Shaping a nanobody against a GCN5-related N-acetyltransferase

This site on the GCN5-related N-acetyltransferase of Terriglobus saanensis posed a problem of mixed chemistry. A binder had to cover hydrophobic side chains on the target's strands while satisfying a polar loop and a partly charged helix beside them. The structures here were computed rather than measured, so every effect on binding is a prediction.

Target sequence: MIRRAVLGDIEAMRELATEAKEAPHWLEADYRALVEVGVSGVAEIEGVLAGFICGRVLLPGLEAELESIVVAKKYRRQGVGKALSDWLLHAIAAKEVRLEVRESNAAARSMYRAMGFEDVGLRRGYYSQPVEDAILMLRTDVSR

Starting nanobody: EVQLVESGGGLVQAGGSLRLSCVASGIISDDNVLAWYRQPPGNERDWVATIGDKIILYADSVKGRFTVSRDNAKNTLYLQMNSLEPEDTATYYCWDDDRQIWGQGTLVTVSS

This is the structural model for those sequences.
């Protein structure tokens, strides 16, 4: 099941993030803000968190940002990432959604293109550990 | 090249049931990630359910009413839709994540 994240999910979300090199090193307060004020979801399988997604509303109904998506290693390549992303797009209901992704992350970039995201820029040296450029992507919801 | 063909759509009254099928022209197996999406009239395509090797995921809006399954011997993905509501009216599409292909869709209309 994919459902909206609640404060009780934050501990499990942070534990999942420690497993993923691409995940942000956020504080508990950052997770709390994304759960309470943003739009965040979790994928739950047999009572275990299989992944999560966090989005931030920049301008209600107009602009939003996909902040992070993390899928547990055990559940990768089973469609969890795409399902979480599609859930977020529906739930956040913004005219425009943007994101940053590691240039080397071909799988995520391919998935986002299939969802209607387009490359719109590049930020050199945006990521660390290792240092890597970010591809900026934008999706516009034409029905809005 | 593999193609997906949906069928089983139609007109049904609220509270009714339909079973959709998606037949693949190629082999599908438990290792394939398959999904159902729907596109309500005038709206974008929304995710409904995903079935992988050992996992099944549902959107919150259909949980408990819809059941996804597959029959690998027939290369077929199913969506059982119960307790249908007018907001379930949409064109339903199957998706093969491994091949990155869509079916052509089957229309479901739920009348009040």
């Amino acid at each position: 099941m994919i459902r909206r994240a609640v404060l009780g999910d934050i501990e499990a979300m942070r534990e999942l993030a420690t497993e993923a090199k691409e995940a942000p090193h956020w504080l508990e307060a950052d997770y709390r803000a994304l759960v309470e004020v943003g739009v965040s979801g979790v994928a739950e399988i047999e009572g275990v968190l299989a992944g999560f997604i966090c989005g931030r509303v920049l301008l209600p109904g107009l602009e939003a940002e996909l902040e992070s998506i993390v899928v547990a290693k055990k559940y990768r390549r089973q469609g969890v990432g795409k399902a979480l992303s599609d859930w977020l797009l529906h739930a956040i209901a913004a005219k425009e959604v943007r994101l940053e992704v590691r240039e080397s992350n071909a799988a995520a970039r391919s998935m986002y293109r299939a969802m209607g995201f387009e490359d719109v820029g590049l930020r050199r040296g945006y990521y660390s550990q290792p240092v890597e450029d970010a591809i900026l992507m934008l999706r516009t919801d034409v029905s809005r | 090249e593999v193609q997906l063909v949906e069928s089983g759509g139609g007109l049904v009254q609220a509270g009714g049931s339909l079973r959709l099928s998606c037949v693949a022209s190629g082999i599908i197996s438990d290792d394939n990630v398959l999904a159902w999406y729907r596109q309500p009239p005038g709206n974008e395509r929304d995710w409904v359910a995903t079935i992988g090797d050992k996992i099944i995921l549902y959107a919150d809006s259909v949980k408990g009413r819809f059941t996804v399954s597959r029959d690998n011997a027939k290369n077929t993905l199913y969506l059982q839709m119960n307790s249908l509501e007018p907001e379930d009216t949409a064109t339903y599409y199957c998706w093969d994540d491994d091949r990155q292909i869509w079916g052509q869709g089957t229309l479901v209309t739920v009348s009040s």

Numbering runs sequentially along each chain, without an antibody scheme. In the starting binder's CDR2, Ile55 lay against target Ile45, Tyr75 and Gln78, Leu57 covered target Met1, Ile45 and Val80, and Tyr58 made a backbone-to-backbone hydrogen bond with target Ile2. The framework added Trp47 against target Ile2 and Ala83, hydrogen bonds from Tyr37 to target Lys82 and Asp86, and a salt bridge from Glu44 to target Arg139. Each step mutated the best design so far.

Predicted affinity after G52D/I56R was greatly reduced. Binder Gly52 had only grazed target Gln78, and binder Ile56 had no lasting contact, yet the variant could not be placed reliably. Aspartate may have crowded the target's loop, although the two mutations were not separated.

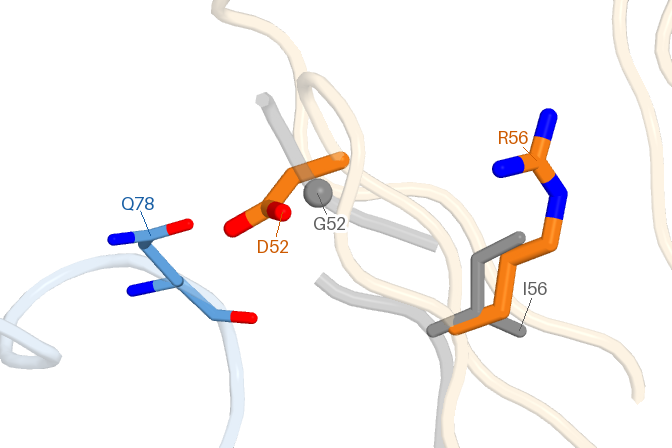
G52D/I56R is overlaid on the earlier pose near target Gln78, with old side chains gray, new ones orange and target residues blue. Only one of the repeated predictions is pictured each time, with dashes for its possible hydrogen bonds; the discussion ignores those that don't recur across predictions.

The modelled interaction of the G52A/I55V variant lost much of its strength against the starting design. No dependable binding geometry emerged. Both mutations were small, adding one carbon and removing another near target Gln78, and either could have been responsible.

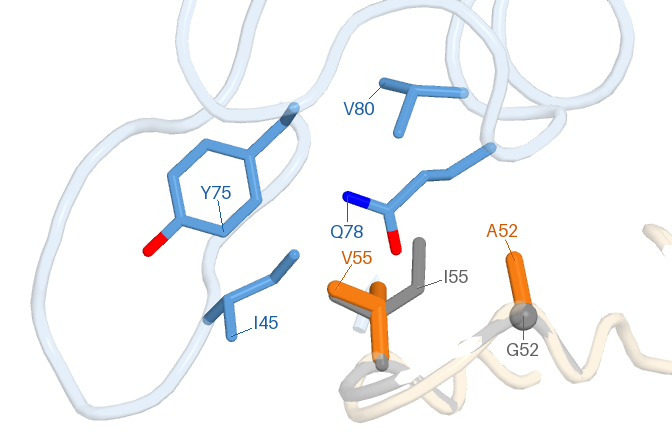
G52A/I55V is overlaid on the earlier pose beside target Ile45, Tyr75, Gln78 and Val80.

The binder bearing I55V alone was predicted to outperform the starting design, and it became the best design so far. Val55 kept the contacts with target Ile45, Tyr75 and Gln78, and added packing against Val80 and a backbone hydrogen bond to Gln78. The shorter side chain probably let CDR2 settle closer. This also identified G52A as the damaging mutation in the previous step.

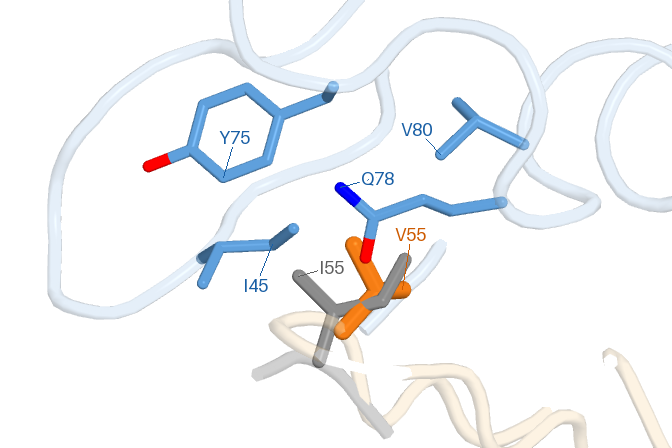
I55V is shown among target Ile45, Tyr75, Gln78 and Val80.

With Val55 carried forward, computed affinity after G52N/L57M fell sharply. Binder Leu57 had rested on target Met1, Ile2, Ile45 and Val80, but the variant had no convincing placement. Methionine preserved hydrophobic character, so losing the glycine was the likelier cause.

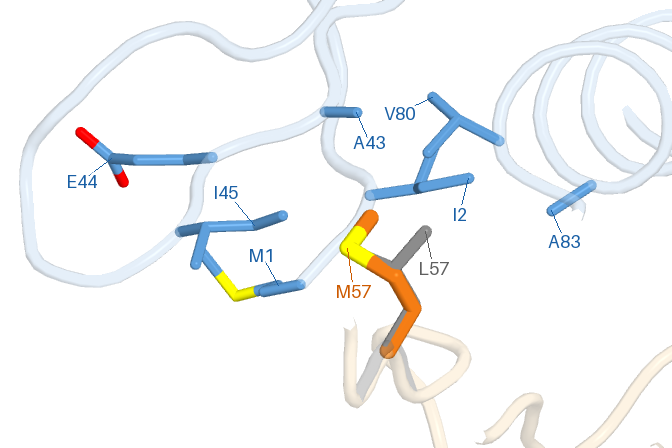
L57M is overlaid on the earlier pose near target residues including Met1, Ile2, Ile45 and Val80.

The Y58M variant kept about the predicted binding strength of the best design so far and was not adopted. Binder Met58 made the same backbone hydrogen bond with target Ile2 as tyrosine had. A bond between main chains can survive a change of side chain, which probably explained the tolerance.

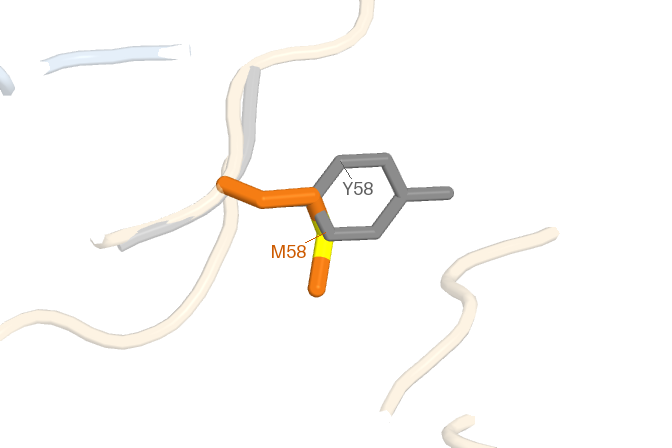
Y58M is shown with no target residue close enough to be drawn.

The binder bearing T50E/I56M badly underperformed the best design so far in the prediction. Binder Thr50 had sat against target Gly79, and the variant's position became uncertain. A longer, charged glutamate may have fitted poorly so near the target's backbone, though the methionine could have contributed.

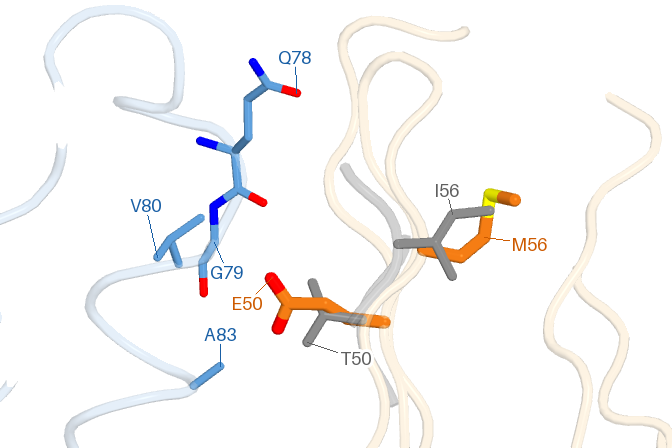
T50E/I56M is overlaid on the earlier pose near target Gln78, Gly79, Val80 and Ala83.

Expected affinity after G52A/Y58S was much lower, with no reliable complex. Binder position 58 had already accepted another side chain, whereas alanine at 52 had already done harm. The added methyl group near target Gln78 was therefore the stronger suspect.

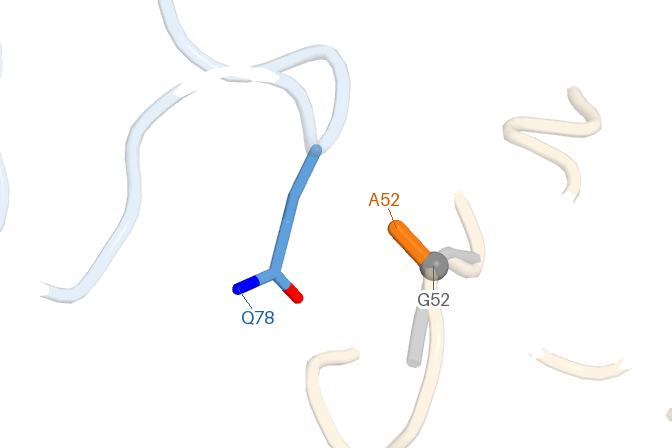
G52A is overlaid on the earlier pose next to target Gln78.

The modelled interaction of the V33K/D53Y variant was far weaker than that of the best design so far. Binder Val33, in CDR1, had leaned on target Gln78, while binder Asp53 made a backbone hydrogen bond to it. Neither contact could be confirmed afterward, perhaps because two larger side chains crowded the same glutamine.

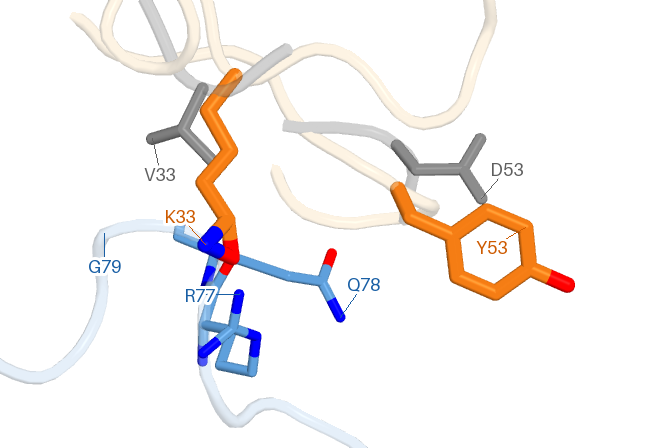
V33K/D53Y is shown with target Arg77, Gln78 and Gly79.

The binder bearing T50Y/I56F was predicted to perform far worse than the best design so far, and it found no well-defined seat. A ring was plausibly too large where binder Thr50 had met target Gly79. Position 56 had again changed alongside 50, however, so the cause stayed unresolved.

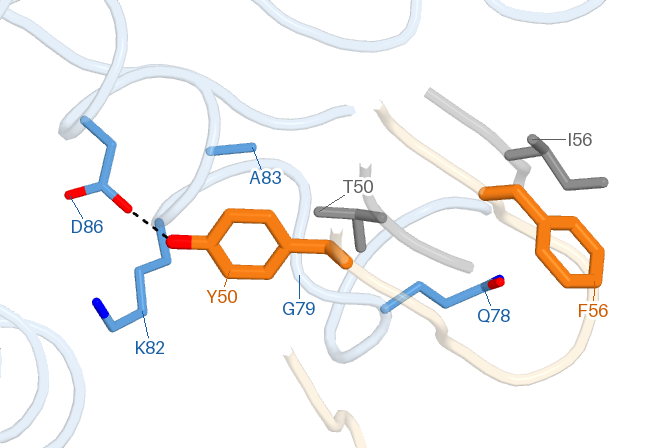
T50Y/I56F is shown with target Gln78, Gly79, Lys82, Ala83 and Asp86.

Predicted affinity after D53N/V55K dropped steeply, leaving no trustworthy arrangement. Lysine would have brought a long, charged chain to the largely hydrophobic patch of target Ile45, Tyr75 and Val80, where shedding water would be costly. Removing the charge of binder Asp53 might also have mattered.

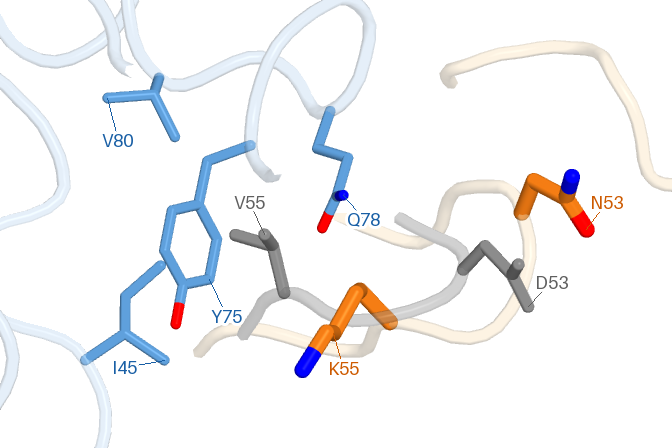
D53N/V55K is shown with target Ile45, Tyr75, Gln78 and Val80.

The V55Y variant lost a great deal of computed binding strength against the best design so far. Valine's packing and backbone hydrogen bond gave way to an uncertain placement. Since even isoleucine had fared worse than valine, tyrosine was probably too bulky.

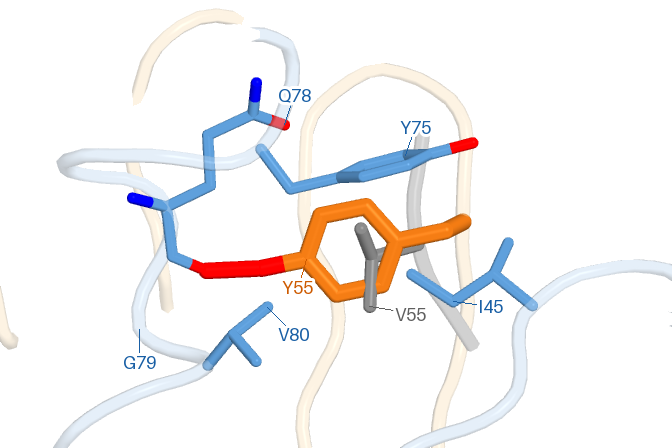
V55Y is shown with target Ile45, Tyr75, Gln78, Gly79 and Val80.

The binder bearing K54I/Y58Q outperformed the best design so far in the prediction, and both mutations were carried forward. Binder Ile54 kept lysine's backbone hydrogen bond to target Gln78 and added packing against target Lys74, Tyr75 and Gln78. Binder Gln58 preserved the backbone bond with target Ile2. Elsewhere, binder Leu57 reached target Ala43, and binder Asp60 reached target Met1. Isoleucine's new nonpolar contacts offered a plausible explanation, but neither mutation was tested alone.

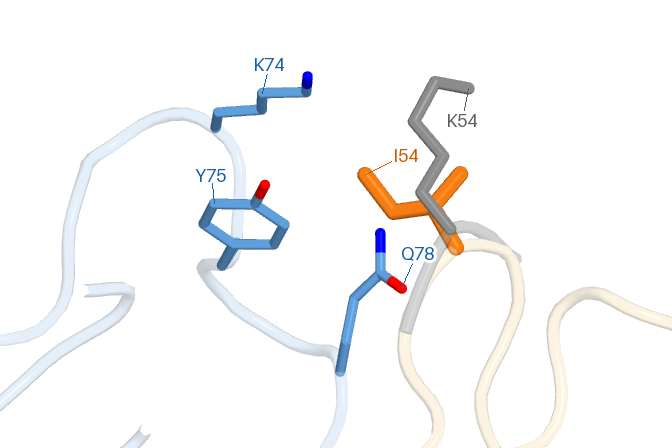
K54I is shown beside target Lys74, Tyr75 and Gln78.

Modelled affinity after I54N/V55Y was greatly reduced, and the binder could not be positioned with confidence. Asparagine may have given up the packing of binder Ile54, but tyrosine at 55 had already been damaging alone and could have accounted for the loss.

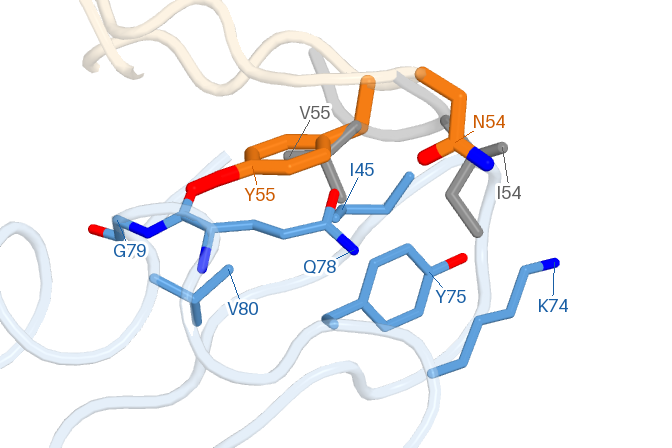
I54N/V55Y is shown with target residues including Ile45, Lys74, Tyr75 and Gln78.

The predicted interaction of the G52H variant was much weaker than that of the best design so far, with no settled geometry. This mutation isolated binder position 52. Despite its faint contact with target Gln78, glycine apparently supplied clearance or a backbone shape that larger residues could not.

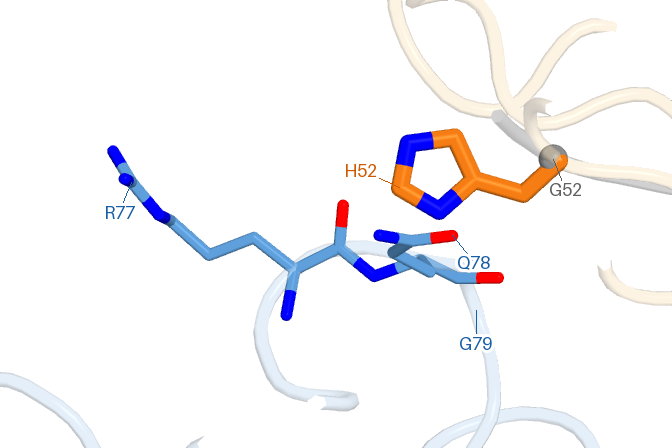
G52H is overlaid on the earlier pose near target Arg77, Gln78 and Gly79.

The binder bearing V55P was computed to fall far short of the best design so far, and no credible complex formed. Proline is close to valine in size, but it restricts the backbone and lacks an amide hydrogen. It may therefore have disrupted both the packing and the hydrogen bonding at target Gln78.

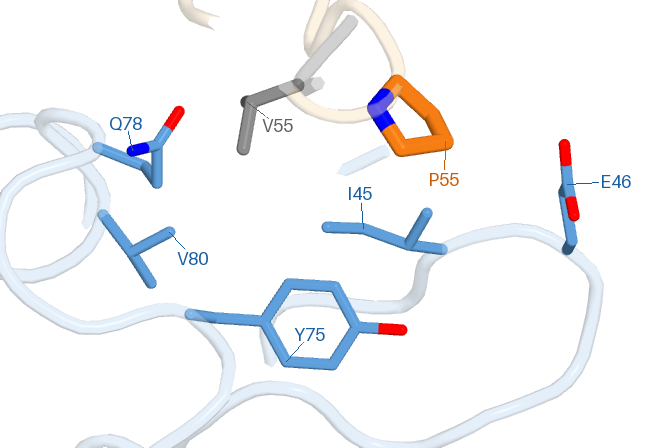
V55P is shown with target Ile45, Glu46, Tyr75, Gln78 and Val80.

Predicted affinity after D53E/A59V improved, and both mutations were kept. Binder Glu53 retained the negative charge and the backbone hydrogen bond to target Gln78. Binder Val59 brushed target Ile2, as alanine had, and also lightly touched target Trp87. These small differences did not clearly explain the gain.

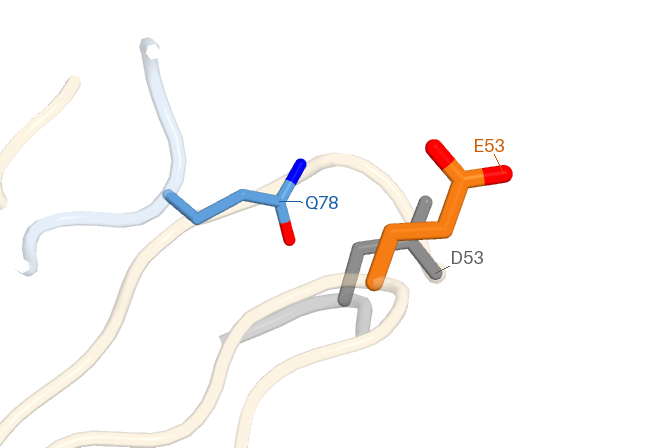
D53E is shown beside target Gln78.

The best design overall carried D53E/K54I/I55V/Y58Q/A59V. It was predicted to bind far better than the starting nanobody, through a confidently modelled interface.

Final nanobody: EVQLVESGGGLVQAGGSLRLSCVASGIISDDNVLAWYRQPPGNERDWVATIGEIVILQVDSVKGRFTVSRDNAKNTLYLQMNSLEPEDTATYYCWDDDRQIWGQGTLVTVSS

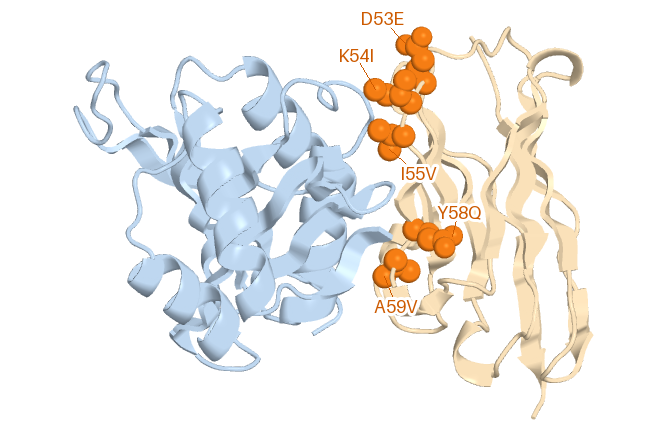
The final complex is shown with the target pale blue, the binder pale orange and side chains that differ from the start as orange spheres.

The predictions favored a CDR2 fitted closely around the target's Gln78 loop, with glycine at binder position 52 and a compact, hydrophobic valine at 55. The best design also had an acidic residue at 53, a nonpolar one at 54 and valine at 59, although that evidence came from paired mutations. Binder Leu57 covered the hydrophobic strand residues, while position 58 bonded to target Ile2 through its backbone and accepted several side chains. Binder Val33, Tyr37, Glu44, Trp47 and Trp95 supplied the surrounding packing and polar contacts in both the starting and final designs.

The predictions argued against replacing binder Gly52 and against an aromatic residue or proline at 55. With less certainty, they also disfavored lysine at 55 and larger residues in place of Thr50. Near this loop, they favored leaving the backbone room to approach, even at a position that made almost no contact.